Q: How does a small protein grip a surface where greasy side chains lie among charged ones? That is the problem at this site on a bacterial triosephosphate isomerase, and the candidate is a 65-residue minibinder with two helices.

The target sequence is: MSKGKKLIIGNWKMNPASLEKALRLAKEISKYSKYSRGKTEIVICPPFVFLSAISKKIKKAKLGAQDVHFETNNTAQTGEISPLMLKNLGVKYVIVGHSERRMLGETNEIVRKKIGACLKHAITPIVCVGESKRDESGNYLSFVRTQLEEIFSSIPKTALPKILIAYEPIWAIGKSAMREATPAESNEMAIFIKKVLSDLYDPKAVGSLRILYGGSVNIKNAGEFMKDGGVDGLLVGRDSLDPDNFKEIIKSVN

The starting binder is: GYKRPLTPADRRFLRALLRLALRALRLAQRMRRDARRRGAPDEEQRRIAYGVRITQLFIAAIRAS

Modelled complex:
Amino acid sequence: MSKGKKLIIGNWKMNPASLEKALRLAKEISKYSKYSRGKTEIVICPPFVFLSAISKKIKKAKLGAQDVHFETNNTAQTGEISPLMLKNLGVKYVIVGHSERRMLGETNEIVRKKIGACLKHAITPIVCVGESKRDESGNYLSFVRTQLEEIFSSIPKTALPKILIAYEPIWAIGKSAMREATPAESNEMAIFIKKVLSDLYDPKAVGSLRILYGGSVNIKNAGEFMKDGGVDGLLVGRDSLDPDNFKEIIKSVN
Amino acid sequence: GYKRPLTPADRRFLRALLRLALRALRLAQRMRRDARRRGAPDEEQRRIAYGVRITQLFIAAIRAS
């Protein structure tokens, strides 16, 4: 079990629809630090359009972003958000390589460049990996191994303590999922990810690596994933937008 | 890659990872017994059994390091 702080990260995705609702949600979540008892770091990742206003109001929770452009210098990139812009707003974490971004064409090469951009500005990348389906021949393991190899191919081992990996069982996420993933399936993949990275670098280099579970997380299962899922934290989607549910998730992992 | 001879620190990490995998195997085996006892659907039982096999493969890979 990791000795570092547990991480509970709310990925708001494309929500809520208004700044007023976003500010109310951020204000409510900021009160939840008292339930962590100093052992859990609470992070919210609102859409870009709300980051500036929330950064002025957020208190004990940390701020994250849902994406970043890989160019480190502010330059002619219409519509993009640079890591320097995010750093100047006090953003501490950035989700990169989320399955929803990959569905829109984001490649492992782009994710690798985004990691570098985050690290240059002392921002912690939350690197999402995971398989779209599970077969009984183990092809999903080869798929995730390839993701890790391509993403980390030029990342120095000294950067590993500054990176978070979120495991996304994509087949278990969303309304079309046939079932939830189990804590055992999460733990299996956490062990696999650690073994792959130890092969790429060395076992010592990955000793402090922190892994998050990024599948379907709710009030009923959050505690079990933290207990038996082999993870150091949770990347929470839908239930991060319900302040009562997010509070219960935070309470359940302590 | 970054392959090199294993140091004592590397071996300590691999032993810690092995302990995690052995704990995972014990949990998966309990889940299999529980699923059999409650008569879980065949598809669920096959998935749990596959998880046992995959965990055993990870244990073997860690030991072969």
């Amino acid at each position: 079990m990791s000795k570092g702080k547990k991480l509970i990260i709310g990925n708001w995705k494309m929500n809520p629809a208004s700044l007023e609702k976003a500010l109310r949600l951020a204000k409510e979540i900021s009160k939840y630090s008292k339930y962590s008892r100093g052992k859990t770091e609470i992070v919210i990742c609102p859409p870009f359009v709300f980051l500036s206003a929330i950064s002025k109001k957020i208190k004990k929770a940390k701020l994250g972003a849902q994406d970043v452009h890989f160019e480190t210098n502010n330059t002619a990139q219409t519509g993009e958000i640079s890591p320097l812009m995010l750093k100047n707003l006090g953003v501490k974490y950035v989700i990169v390589g989320h399955s929803e971004r990959r569905m829109l064409g984001e490649t492992n090469e782009i994710v690798r460049k985004k990691i570098g951009a985050c690290l240059k500005h002392a921002i912690t990348p939350i690197v999402c990996v995971g398989e779209s389906k599970r077969d009984e021949s183990g092809n999903y393991l080869s798929f995730v191994r390839t993701q890790l190899e391509e993403i980390f191919s030029s990342i120095p081992k000294t950067a590993l303590p500054k990176i978070l990996i979120a495991y996304e069982p994509i087949w278990a996420i969303g309304k079309s999922a046939m079932r939830e993933a189990t804590p055992a399936e999460s733990n299996e993949m956490a062990i696999f990810i650690k073994k792959v990275l130890s092969d790429l670098y060395d076992p010592k280099a990955v000793g402090s690596l922190r892994i998050l579970y990024g599948g379907s997380v709710n009030i009923k299962n959050a505690g079990e994933f933290m207990k038996d899922g082999g993870v150091d934290g949770l990347l929470v989607g839908r239930d991060s937008l319900d302040p009562d549910n997010f509070k219960e998730i935070i309470k359940s992992v302590n | 890659g970054y392959k090199r001879p294993l140091t004592p620190a590397d071996r300590r990490f691999l032993r810690a990872l092995l302990r995690l995998a052995l704990r995972a195997l014990r949990l998966a085996q309990r889940m299999r017994r529980d699923a059999r006892r409650r008569g879980a659907p065949d598809e669920e039982q096959r998935r749990i059994a596959y998880g046992v096999r995959i965990t055993q493969l990870f244990i073997a890979a860690i030991r072969a390091s």

A: Covering nonpolar surface is generally favorable, but stripping water from a polar group has a cost unless it finds a new partner. Here the target's Leu141, Ile191, Phe192 and Pro203 share the site with Glu188, Lys194 and Lys195, so a binder faces both effects. All the structures and binding effects discussed here are computed, not measured in a laboratory.

Q: What does Ile62Met do, near the end of the binder's second helix?

A: Predicted binding is reduced, and the mutation is dropped. Ile62 rests against the target's Lys195, whose long carbon stem offers nonpolar surface. With methionine, the binder cannot be placed reliably, so there are no new contacts to compare. A compact, branched side chain may suit this spot better than a flexible one.

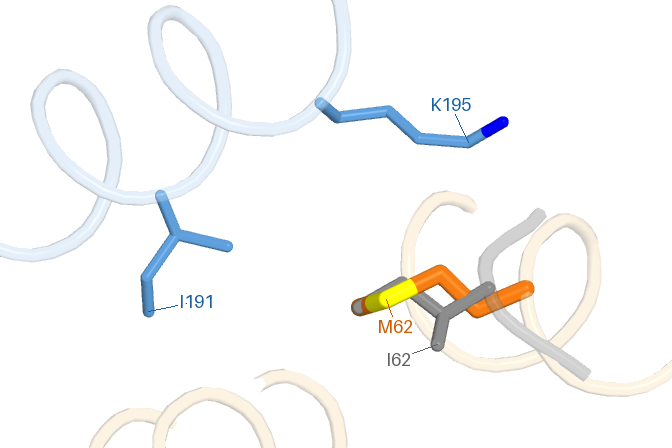
Ile62Met is shown near target Ile191 and Lys195, with the old side chain gray, the new one orange and target residues blue. Each close-up shows one of several predicted models, with close polar atoms joined by dashes; the discussion ignores those that don't recur across predictions.

Q: And Ile54Leu, further back along that helix?

A: It is expected to reduce affinity sharply, so isoleucine stays. Ile54 lies against the target's Leu141, whereas the leucine variant has no trustworthy bound structure. The two side chains have the same atoms but branch at different points, which suggests that shape matters here as well as greasiness.

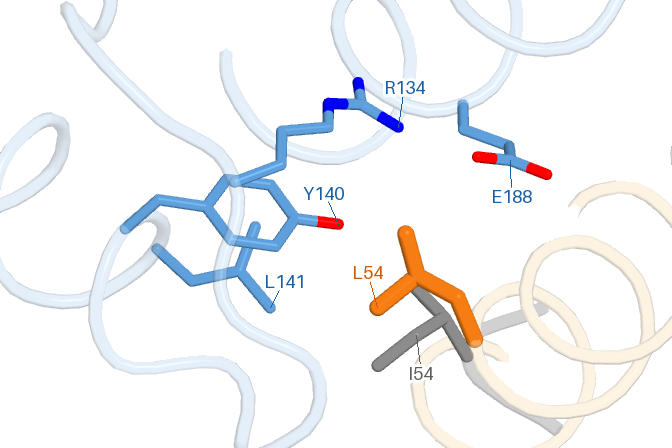
Ile54Leu appears with target Arg134, Tyr140, Leu141 and Glu188.

Q: How does Tyr50Lys fare, also in the second helix?

A: This mutation is predicted to be harmful and is not kept. The tyrosine leans on the target's Glu136 and Tyr140 and hydrogen-bonds to the backbone of Asp135 and Gly138. How the lysine variant docks is uncertain. A positive charge might seem suited to this acidic loop, but it apparently cannot replace what tyrosine supplies.

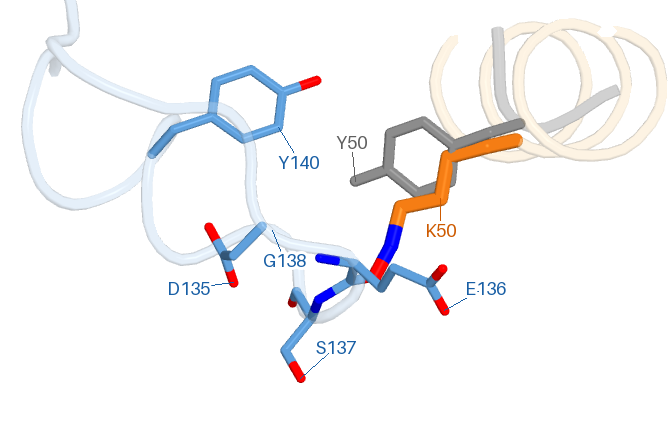
Tyr50Lys is drawn beside target Asp135 through Gly138 and Tyr140.

Q: What about Ala21Ile, in the first helix?

A: It is predicted to impair binding severely, and alanine remains. The small methyl group of Ala21 meets the target's Ile191, while no dependable arrangement emerges with isoleucine. The helix probably sits too close to the target to fit a larger group.

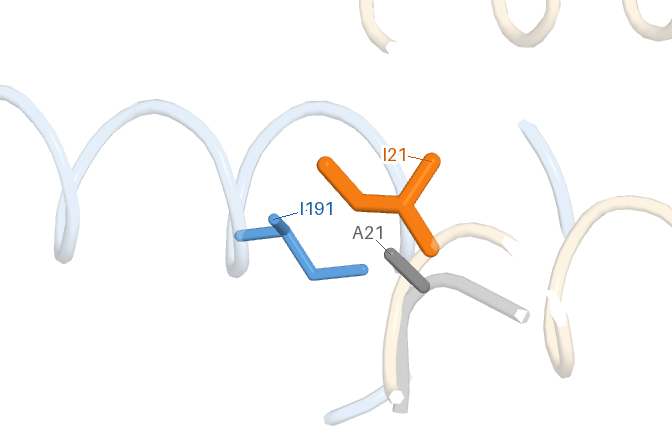
Ala21Ile is shown with target Ile191.

Q: What happens with Arg47Tyr, in the second helix?

A: That is expected to hurt, so the starting sequence is still the best design so far. Arg47 lies against the target's Arg179, bringing two positive charges close together. Tyrosine would remove that repulsion, yet the variant has no convincing placement. The contacts do not explain the loss.

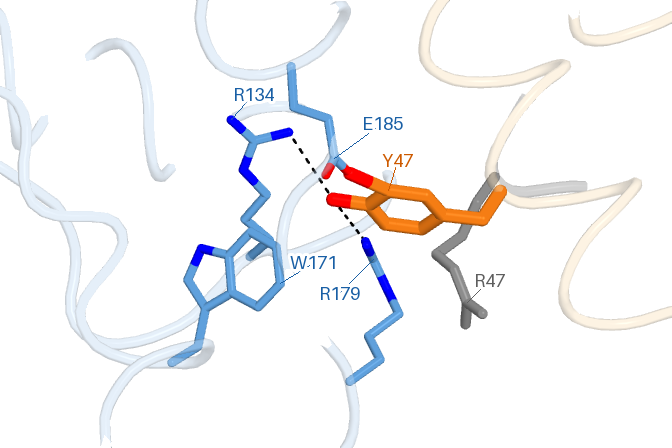
Arg47Tyr appears among target Arg134, Trp171, Arg179 and Glu185.

Q: What does Ala21Phe do?

A: Predicted binding is greatly reduced, and the variant is set aside. As with isoleucine, a close fit between alanine and the target's Ile191 gives way to an uncertain complex. Both a branched chain and a ring fare poorly here, which strengthens the inference that space is tight.

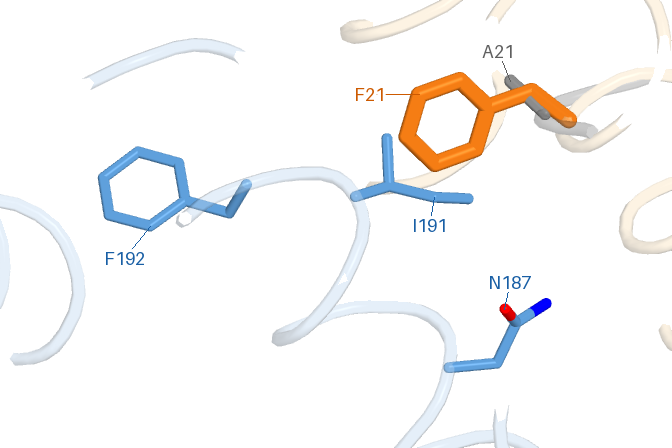
Ala21Phe is overlaid on the earlier design's pose, near target Asn187, Ile191 and Phe192.

Q: And Tyr50Phe?

A: This is expected to enhance affinity greatly, and the variant becomes the best design so far. Phenylalanine keeps the ring against the target's Glu136 and Tyr140 but gives up the hydrogen bonds to the loop backbone. Elsewhere, the binder's Leu20 gains contact with target Ile191. Taken with the lysine variant, this suggests that the ring is the valuable part. The hydroxyl's bonds may not repay the cost of taking it out of water.

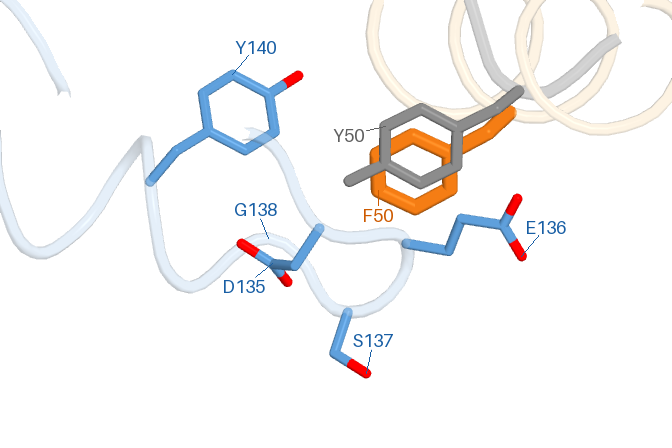
Tyr50Phe is drawn beside target Asp135 through Gly138 and Tyr140.

Q: With Phe50 in place, what comes of Thr55Leu in the second helix?

A: Predicted binding is improved, and the mutation is carried forward. Threonine has no consistent contact with the target, whereas leucine reaches its Glu188. Leucine may cover the nonpolar part of that glutamate, and it generally favors helices more than threonine does. The gain comes even though the binder's Phe58 loses touch with target Ile191.

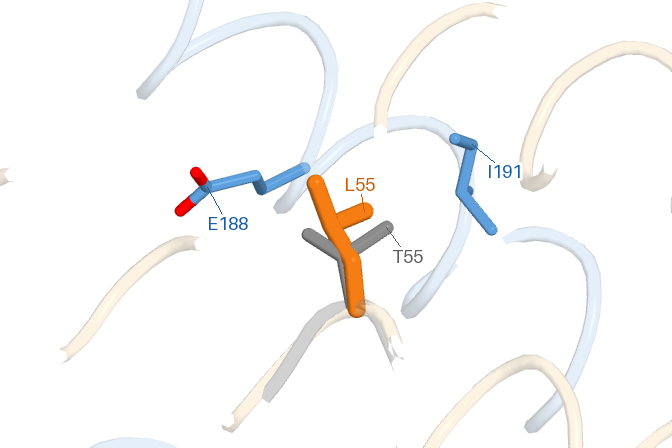
Thr55Leu is shown with target Glu188 and Ile191.

Q: How about Ala16Leu, in the first helix?

A: Predicted binding is essentially unchanged, so it is not adopted. Alanine only grazes the target's Met1, and leucine finds no lasting partner, which may be why the extra bulk adds nothing. Contacts appear elsewhere, including a salt bridge from binder Arg23 to target Asp228, without a net benefit.

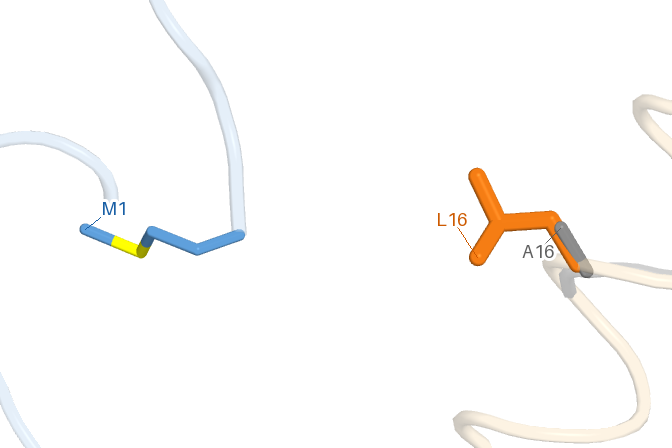
Ala16Leu appears with target Met1.

Q: What does Leu20Gln do, one turn along?

A: It is predicted to be helpful, and it joins Phe50 and Leu55 in the best design so far. Just before this mutation, Leu20 touches the target's Met1. Glutamine instead lies against target Ile191 and hydrogen-bonds to Asn187 and Lys194. It seems to suit this boundary, with a carbon stem for the greasy residue and an amide for the polar neighbors. The binder also gains a salt bridge from Arg46 to target Glu136, and its Tyr2 and Leu27 meet target Pro203 and Asp228, respectively.

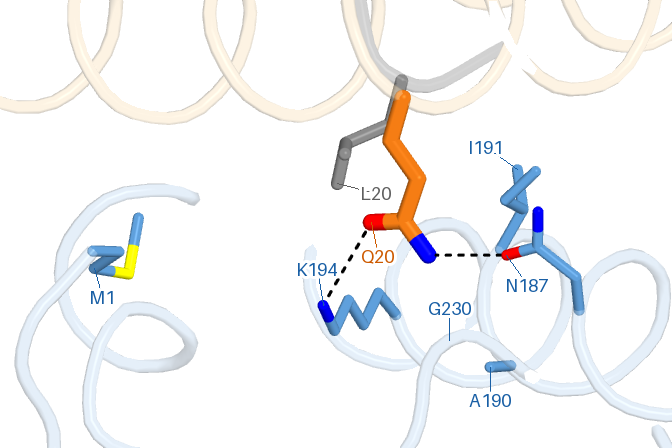
Leu20Gln is shown among target residues including Met1, Asn187, Ile191 and Lys194.

Q: And Phe58Met, in the second helix?

A: The swap is predicted to be harmless but no advance, so phenylalanine stays. In the best design so far, its ring touches the target's Leu141, Glu188, Ile191 and Phe192. Methionine keeps all but Leu141, while binder Phe50 picks up target Ser137. A flexible nonpolar chain can apparently do much the same job here.

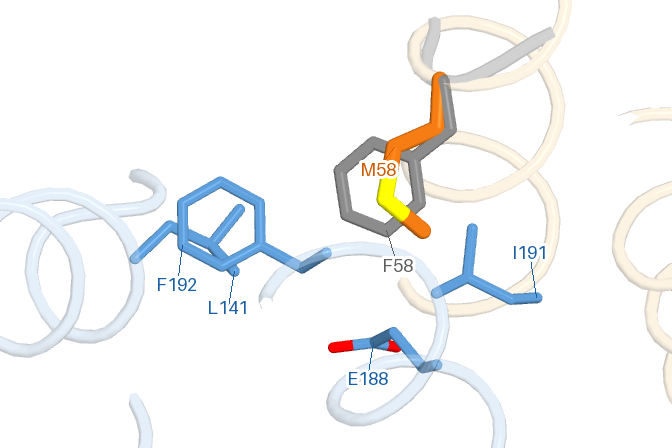
Phe58Met is drawn with target Leu141, Glu188, Ile191 and Phe192.

Q: What is the effect of Gly51Asn, in the same helix?

A: Expected affinity is about the same, and glycine is retained. It has only a glancing contact with the target's Glu188, whereas asparagine forms a hydrogen bond to it. Meanwhile, the salt bridge from binder Arg46 to target Glu136 disappears. The two changes may offset each other, or the new bond may be worth little more than one to water.

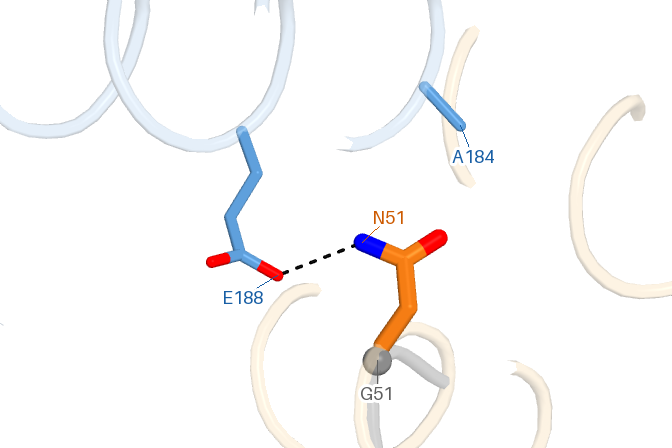
Gly51Asn appears near target Ala184 and Glu188.

Q: How does Phe13Trp fare, in the first helix?

A: It is expected neither to help nor to hurt, and is left out. Phe13 sits against the target's Pro203, Val206 and Gly207. Tryptophan keeps these, reaches Lys194 and Ser198, and hydrogen-bonds to the Gly207 backbone. Elsewhere, the binder gains a salt bridge at Arg23 and loses one at Arg46, while its Asp10 comes near the like-charged target Asp202. Such trade-offs may cancel the value of the larger ring.

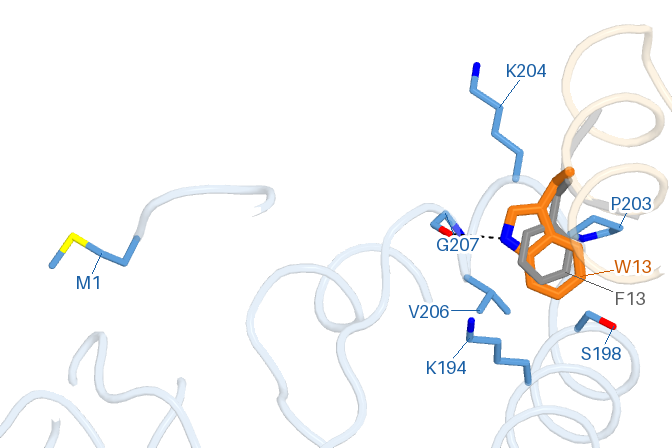
Phe13Trp is shown among target residues including Lys194, Ser198, Pro203, Val206 and Gly207.

Q: What about Ser65Gly, at the binder's C-terminus?

A: Predicted binding hardly moves, so serine remains. Its hydrogen bond to the target's Lys195 shrinks to a faint touch with glycine, and binder Tyr2 slips off target Pro203. A bond at a chain end, which is often mobile and wet, probably contributes little.

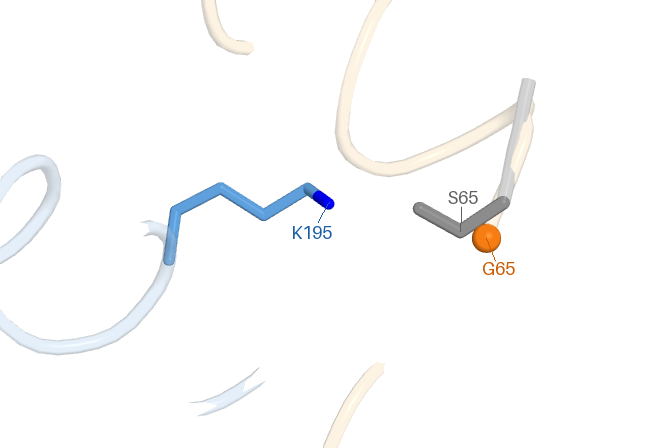
Ser65Gly is drawn with target Lys195.

Q: And Asp10Asn, early in the first helix?

A: This mutation is predicted to be neutral and is not kept. Both residues touch the target's Pro203 and hydrogen-bond to the backbone of Lys204, although asparagine no longer nestles against that lysine. Nearby, binder Phe13 gains a contact while Tyr2 and Arg4 lose some packing. The negative charge seems dispensable, perhaps because an amide can make the same backbone bond.

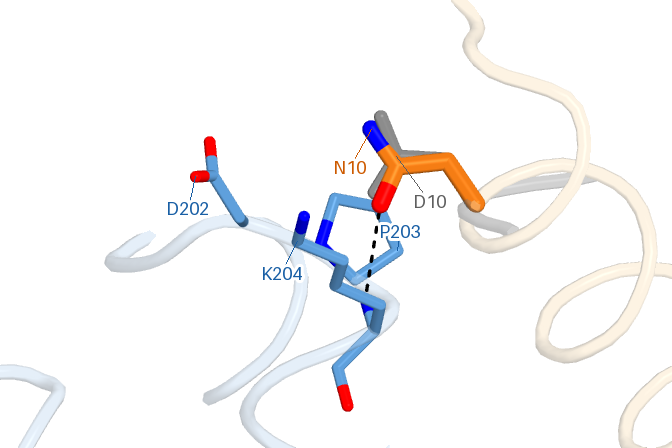
Asp10Asn appears beside target Asp202, Pro203 and Lys204.

Q: Which design comes out best overall?

A: The variant carrying Leu20Gln, Tyr50Phe and Thr55Leu. Its predicted binding is greatly improved over the start, and its interface is modelled with confidence. Leu55 has no steady target contact in that model, so its benefit may be partly indirect.

Its sequence is: GYKRPLTPADRRFLRALLRQALRALRLAQRMRRDARRRGAPDEEQRRIAFGVRILQLFIAAIRAS

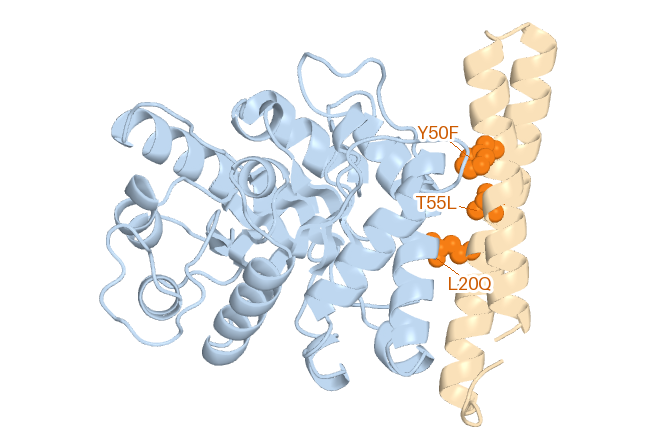
The whole final complex shows the target in pale blue and the binder in pale orange, with Gln20, Phe50 and Leu55 as orange spheres.

Q: So what does this target want from a binder?

A: The predictions favor a closely fitted nonpolar face with well-placed polar groups at its edge. On the binder's first helix, that means an aromatic ring at position 13 against target Pro203, Leu17 and a small Ala21 over target Ile191, and Gln20 bonding to target Asn187 and Lys194. On the second, they favor Phe50 against target Tyr140, Ile54 against Leu141 and Ile62 against Lys195, along with leucine at 55 and either phenylalanine or methionine at 58.

They argue against bulk at binder position 21, lysine or the tyrosine hydroxyl at 50, leucine at 54, methionine at 62 and tyrosine at 47. Extra hydrogen bonds alone, as at positions 13 and 51, are not enough to raise predicted affinity.